# Side chains at the interface of a minibinder and a CdiI immunity protein

The target was a CdiI immunity protein domain-containing protein from Actinomycetes.

Target sequence: MTAMDPLVPALAGLVVDAVWFFESCDDDEVDPDSAVKMMEGVGGELLRLPLDQRDRLLQVLTDLAEAEQDPGRREFLDSFPFAFGLVEEQED

Starting minibinder sequence: SLRKRREALKRINAFLEEKGKMFFEIYKKANGSSEFDEELFEVVVRIYGRMEKFAEKLEKERANN

Backbone model:
Amino acid sequence: MTAMDPLVPALAGLVVDAVWFFESCDDDEVDPDSAVKMMEGVGGELLRLPLDQRDRLLQVLTDLAEAEQDPGRREFLDSFPFAFGLVEEQED
Amino acid sequence: SLRKRREALKRINAFLEEKGKMFFEIYKKANGSSEFDEELFEVVVRIYGRMEKFAEKLEKERANN
């Protein structure tokens, strides 16, 4: 069954909003050490997802990026899976 | 600066209040869903829990200064 739980996009949006909030913060607003720890925590939580659920999240993130009209937020969404290790980064 | 961090605390608390309402509505809808993605829901709970702890840390720092 490929019918997606209608809550998955809402949940993915909440994750994106949380990370985007910190991405939008200045170093004077949130110190770099705290920001790094927060992002490492987020990545660790996301990597606990089973692979099929990570694939669902990746699908939604791709859809969000394609629909995003703000270039900065679109670039953020495009890079999100690589930044949080949801996909293997291709090395040189 | 301390001023920027106090402003960040206000922004974080407003953000968490708004998203907490959305989160509660998702939870209420999930009670009736057999296809609810419980693992993703728990991940989101833990992510927002980390943000709440960070806001509490900033609140304590503000109270001490």

All the structures and outcomes described here were predicted by a model, and none was measured experimentally.

## Along the binder's first helix

Round 1 tried R11Y, replacing a binder arginine that lay against the target's F21 and formed a salt bridge with its E29. Per the model, this probably lowered affinity for the target. The tyrosine only grazed F21, and the binder's K4 also lost touch with E29. A neutral ring was probably a poor substitute for a flexible, positive side chain beside that carboxylate. The starting sequence remained the working design.

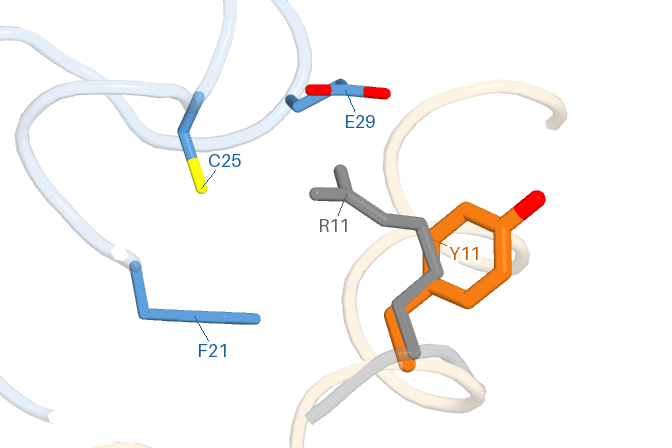
R11Y beside target F21, C25 and E29, with the old side chain in gray, the new one in orange and target residues in blue. Throughout, dashed lines are the polar contacts of just the one model drawn; the discussion ignores those that don't recur across predictions.

Round 2 made K19V, where the binder's lysine reached across target L14 to a salt bridge with D17. The prediction placed this variant below the working design. Valine kept the contact with L14 but lost D17, as did the binder's F15. The lost charge pair may have contributed, along with valine's short reach and its modest tendency to form helices.

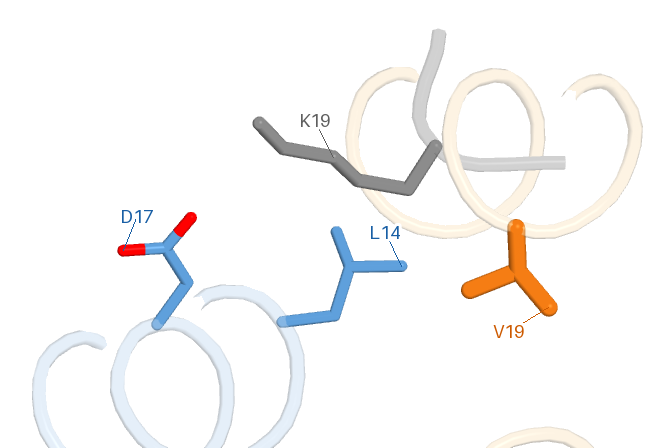
K19V with target L14 and D17.

In round 3, I12L changed a binder residue that rested on target F21. Relative to the working design, it was predicted to favor complex formation, and it was carried forward. Leucine met the same ring, while on the second helix the binder's I47 gained a contact with target L46. Leucine branches farther from the backbone than isoleucine, which may have suited both the helix and the fit against F21.

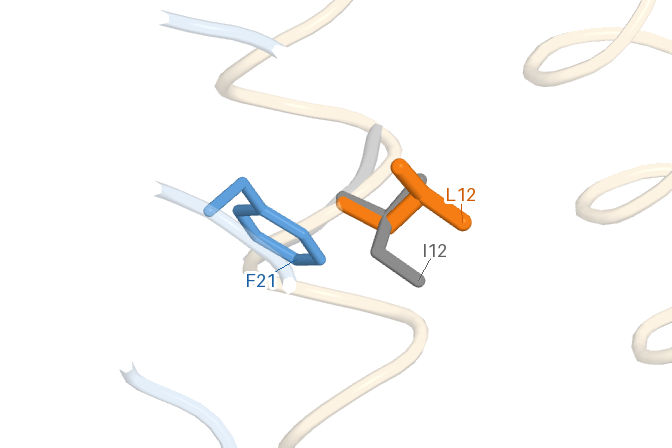
I12L next to target F21.

Round 4 returned to the binder lysine beside target L14 and D17, with K19Y. Our calculations indicated that it disfavored complex formation, so lysine stayed. The tyrosine gave up D17, lay against target L14 and A18, and hydrogen bonded to the L14 backbone. Meanwhile the binder's Y48 lost its own bond to that backbone, its D37 lost a backbone hydrogen bond to target D5, and its I47 left target L46. The new bond seemed merely to have displaced an existing one, with losses elsewhere.

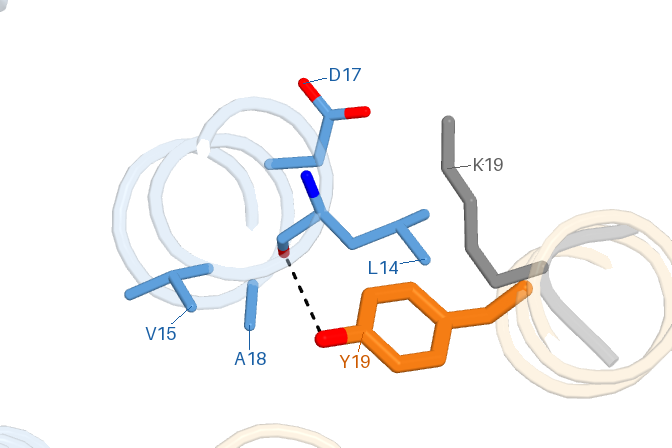
K19Y among target L14, V15, D17 and A18.

## Charged positions on the second helix

Round 5 tested R46K. The binder's arginine made a salt bridge with target E45 but also touched the like-charged target R48. Per the model, the replacement probably did not alter affinity, and it was not kept. Lysine contacted E45 without the salt bridge and remained near R48, suggesting that the bridge was worth little in such mixed surroundings.

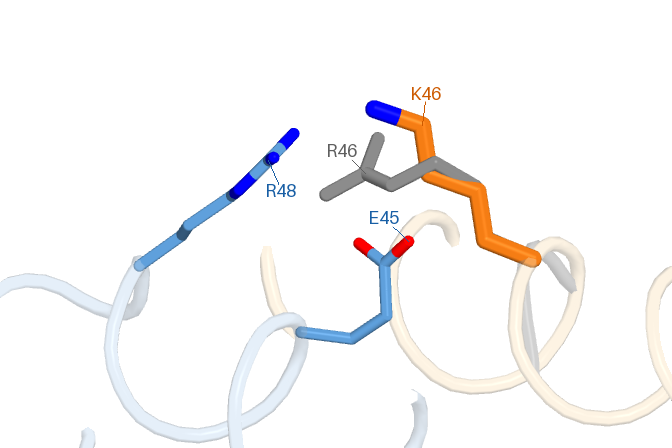
R46K with target E45 and R48.

Round 6 introduced E35P early in the binder's second helix, where the glutamate only brushed target A3, D5 and P6. The computed ranking put it level with the working design, which stayed as it was. Proline made no lasting contact with the target. There was little to lose here, and proline is often tolerated near the start of a helix.

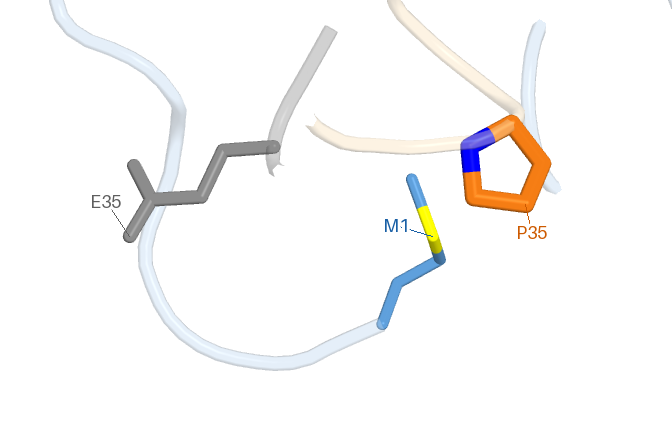
E35P with target M1, the old binder superimposed on the new pose.

## The target's nonpolar surface

Round 7 made F23I on the binder's first helix, where the phenylalanine leaned on target L14. Compared with the working design, the modelled variant seemed to favor complex formation, and F23I joined I12L. Isoleucine also touched L14, and the only other change was that binder I47 lost target L46. These contacts did not explain the gain.

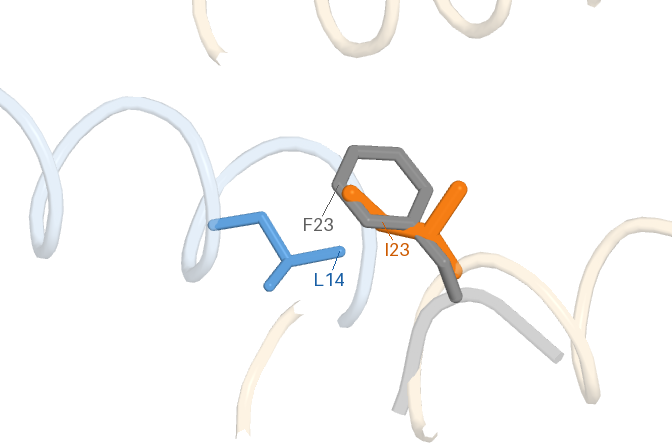
F23I beside target L14.

In round 8, L12R put a charge in place of the binder leucine that sat against target F21. Our calculations indicated that this disfavored complex formation, and leucine was retained. Arginine still reached F21, but the binder's F15, I23 and V43 lost contact with target A18, L14 and L46, respectively. All the residues tried at position 12 touched F21, so contact alone was evidently not enough. A compact nonpolar side chain, leucine especially, may have seated the helices better.

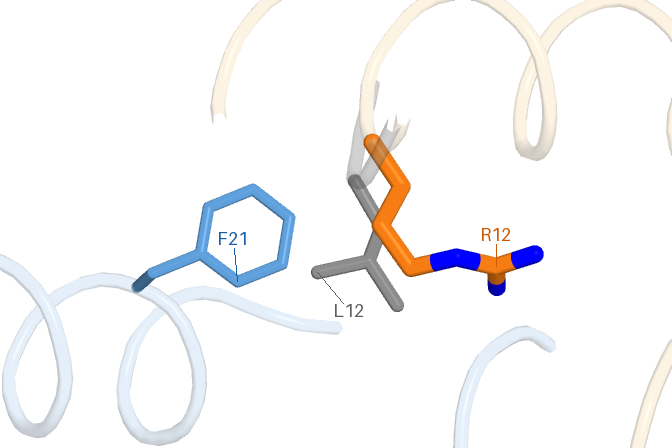
L12R beside target F21.

Round 9 tried D37F on the second helix. In the working design at that stage, this binder aspartate touched only target V8. Per the model, the replacement probably boosted affinity, and it was carried forward with I12L and F23I. The new ring lay across target L7, V8 and L11, and the neighboring binder F36 moved from L7 to target V8, Q53 and R56. Exchanging a carboxylate for a ring that could cover this hydrophobic patch was the likely benefit, apparently outweighing the contacts that binder I23 and V43 lost with target L14 and L46.

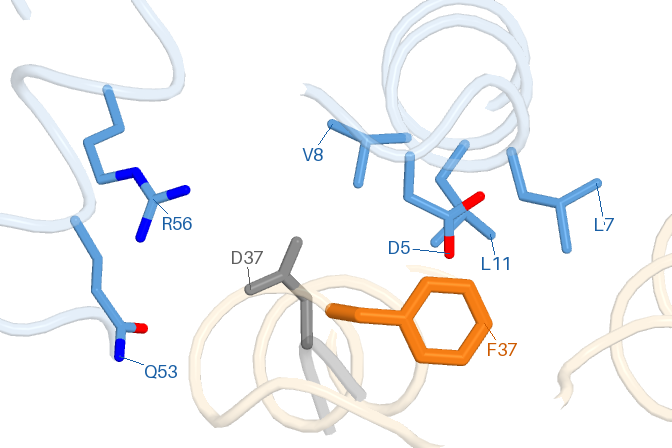
D37F among target D5, L7, V8, L11, Q53 and R56.

## The charged rim

Round 10 repeated R46K in the new background, where the binder's arginine touched target E45 and R48 but had no salt bridge. The prediction placed it level with the working design, and arginine stayed. Lysine again contacted E45 with its charge close to R48, so the electrostatic balance had presumably changed little.

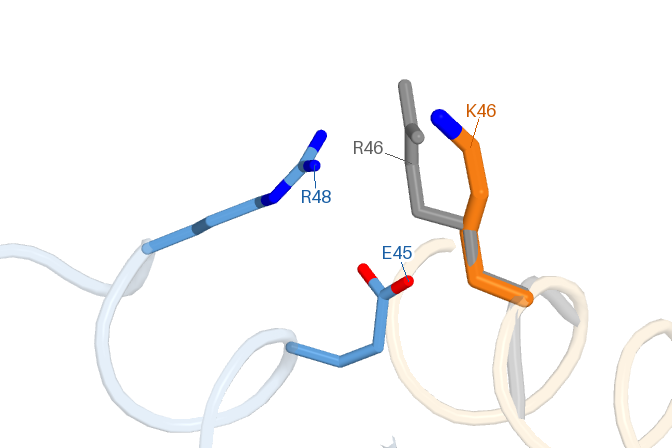
R46K near target E45 and R48.

Round 11 made K4A near the start of the binder's first helix, removing a lysine that formed a salt bridge with target D28. Relative to the working design, predicted complex formation seemed unaffected, and the replacement was not adopted. Alanine touched target D28 and E29 without any charge pairing. A bridge at the edge of an interface competes with water, which may be why this one was dispensable.

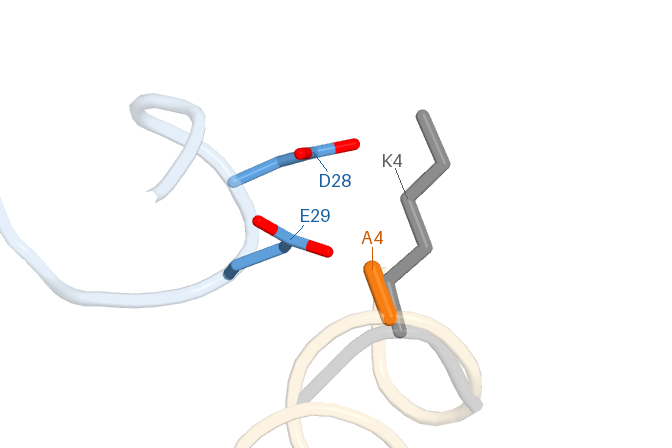
K4A with target D28 and E29.

## Around target L14 and A18

Round 12 tested Y48R on the second helix. The binder's tyrosine lay over target L14 and A18 and hydrogen bonded to the L14 backbone. Our calculations indicated that the replacement disfavored complex formation, so tyrosine stayed. Arginine found no stable partner on the target. Although it can donate hydrogen bonds, it was probably ill suited to the nonpolar surface that the ring had covered.

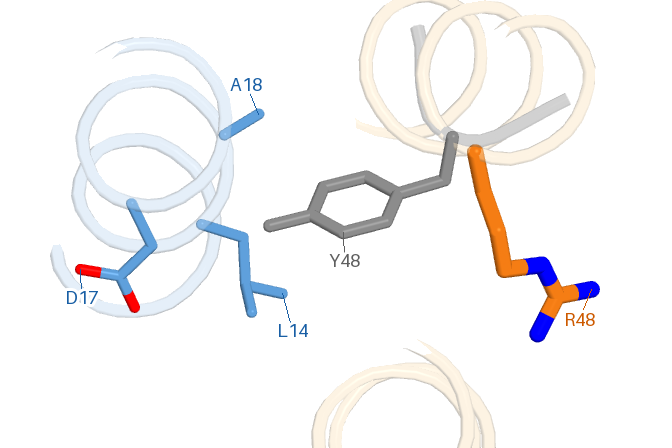
Y48R with target L14, D17 and A18.

In round 13, F15K replaced a phenylalanine on the binder's first helix that spanned target D17, A18 and F21. Per the model, affinity probably fell, and the variant was set aside. Lysine kept only F21 and made no salt bridge with D17, while binder I26 lost target A10. Broad coverage by a ring appeared to matter more here than a positive charge near the aspartate.

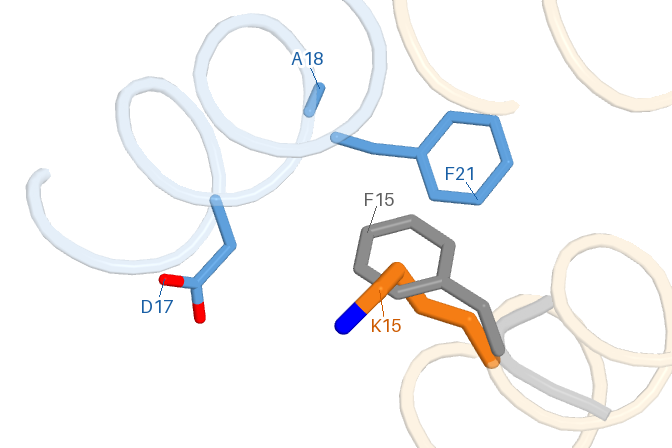
F15K with target D17, A18 and F21.

Round 14 tried K19Y again, with the binder's lysine still touching target L14 and paired with D17. This time the computed ranking put it level with the working design, and lysine was kept. As before, tyrosine contacted target L14 and A18 and took the backbone hydrogen bond from binder Y48, which now also lost its packing against both residues. Binder R11 gained target F21. The two tyrosines seemed to compete for one site. The contacts did not settle why the exchange was costly only in round 4, but the D17 bridge was apparently not essential in every background.

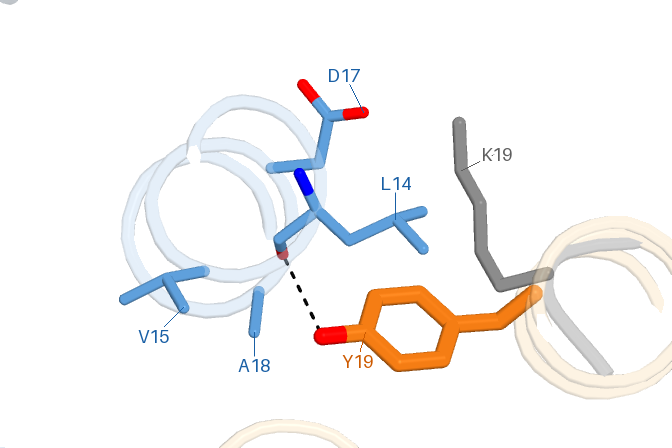
K19Y beside target L14, V15, D17 and A18.

## The middle of the second helix

Round 15 made R46N, removing the binder's positive charge beside target E45 and R48. Relative to the working design, it seemed to leave modelled complex formation unaffected, and it was not kept. Asparagine hydrogen bonded to E45, binder E42 formed a salt bridge with target R48, and binder R50 reached target M38. Since arginine, lysine and asparagine fared alike, these polar arrangements were probably interchangeable.

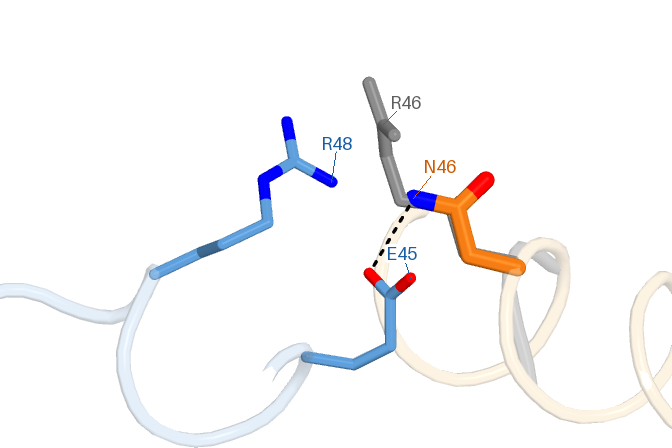
R46N with target E45 and R48.

Round 16 introduced E39L at a binder glutamate that rested against target Q53. Our calculations indicated that it was neutral toward complex formation, and the glutamate stayed. Leucine kept Q53 and added target P50, and binder R50 again met target M38. The site may have been too exposed for extra nonpolar surface to pay off.

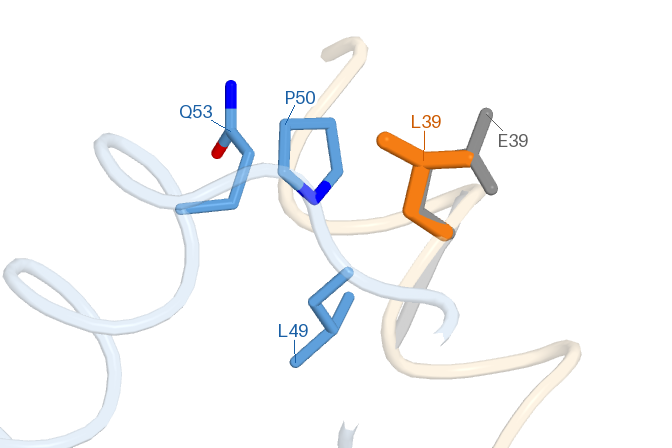
E39L near target L49, P50 and Q53.

Round 17 tested I47S, where the binder's isoleucine contacted target V15, V42 and E45. Per the model, affinity probably did not change, and the working design stood. Serine kept only V42, and binder R46 left target R48, but binder V43 and M51 picked up target L46 and F21, respectively. Small adjustments by the neighbors may have offset the lost bulk.

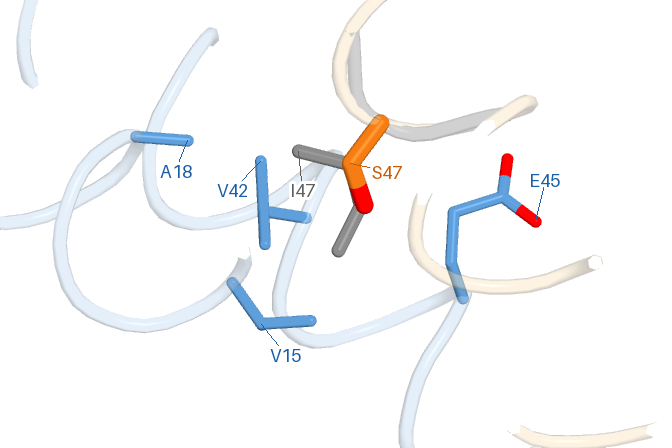
I47S among target V15, A18, V42 and E45.

Round 18 made I47A at the same binder isoleucine facing target V15, V42 and E45. The prediction placed it level with the working design, so isoleucine remained. Alanine only skimmed V42 and E45. Binder R50 gained target V42 and a hydrogen bond to the G41 backbone, and binder V43 gained target L46, while binder L40 and M51 lost target L57 and M38. Together with the serine result, this suggested that position 47 contributed less than its contacts implied.

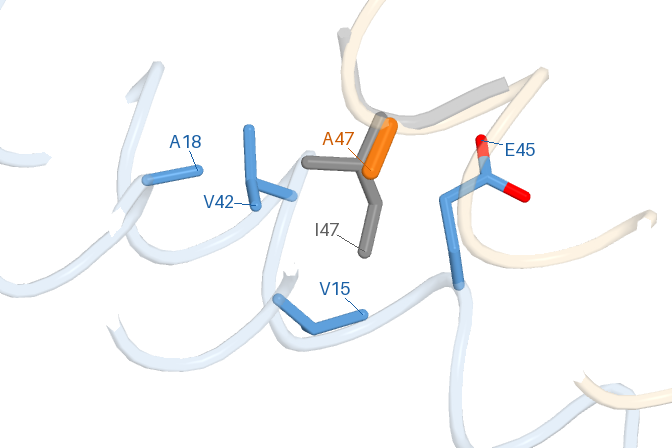
I47A among target V15, A18, V42 and E45.

In round 19, V44Y replaced a binder valine nestled against target L11 and L14. Relative to the working design, it was predicted to disfavor complex formation strongly, and valine was retained. Tyrosine touched both leucines and target V15, and some contacts appeared elsewhere, including binder L40 with target A12. However, binder I26 lost L11, binder I47 lost V15, and binder Y48 lost its bond to the L14 backbone. The ring was probably too large for this central position and pushed its neighbors off their partners.

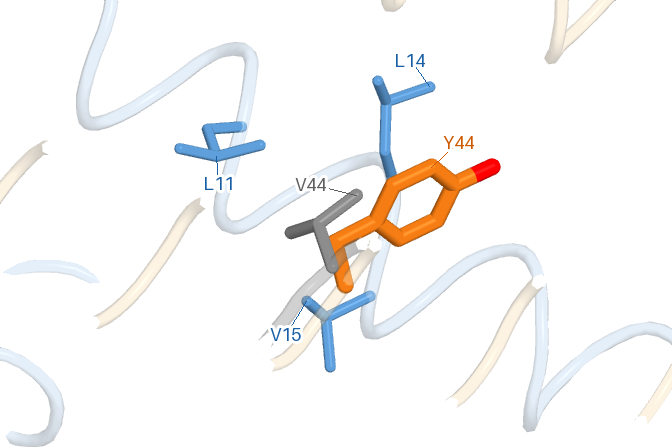
V44Y with target L11, L14 and V15.

## The whole interface

The best design overall was the one from round 9, carrying I12L, F23I and D37F. Its predicted binding ranked far above that of the start, and its interface was modelled with confidence.

Final sequence: SLRKRREALKRLNAFLEEKGKMIFEIYKKANGSSEFFEELFEVVVRIYGRMEKFAEKLEKERANN

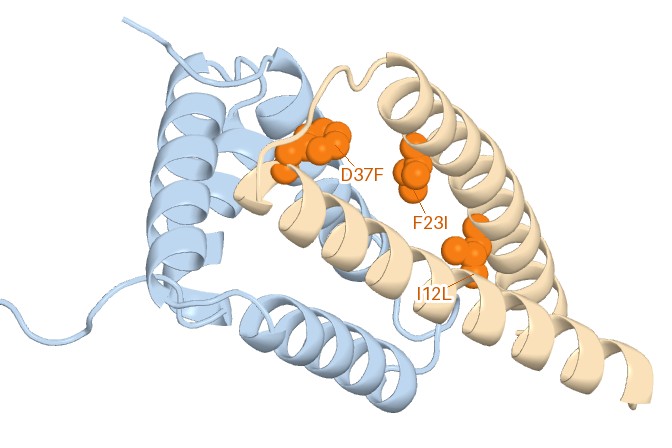
The final complex, with the target in pale blue, the binder in pale orange and the side chains changed by I12L, F23I and D37F as orange spheres.

The predictions favored two binder helices covering the target's nonpolar stripe from L7 to F21. On the first helix, that meant leucine at position 12 against target F21, phenylalanine at 15 over target A18 and F21, and isoleucine rather than phenylalanine at 23, for reasons that remained unclear. On the second, it meant phenylalanine at 37 on target L7, V8 and L11, a small nonpolar residue such as valine at 44, and tyrosine at 48 bonded to the backbone of target L14.

Among the binder's charged residues, the predictions favored keeping arginine at 11 opposite target E29 and, less firmly, lysine at 19 opposite target D17. Binder positions 4, 35, 39, 46 and 47 accepted the replacements tried without predicted gain or loss. The model argued against a positive charge in place of the packing residues at 12, 15 or 48, an acid at 37, valine at 19 and, most strongly, a bulky ring at 44.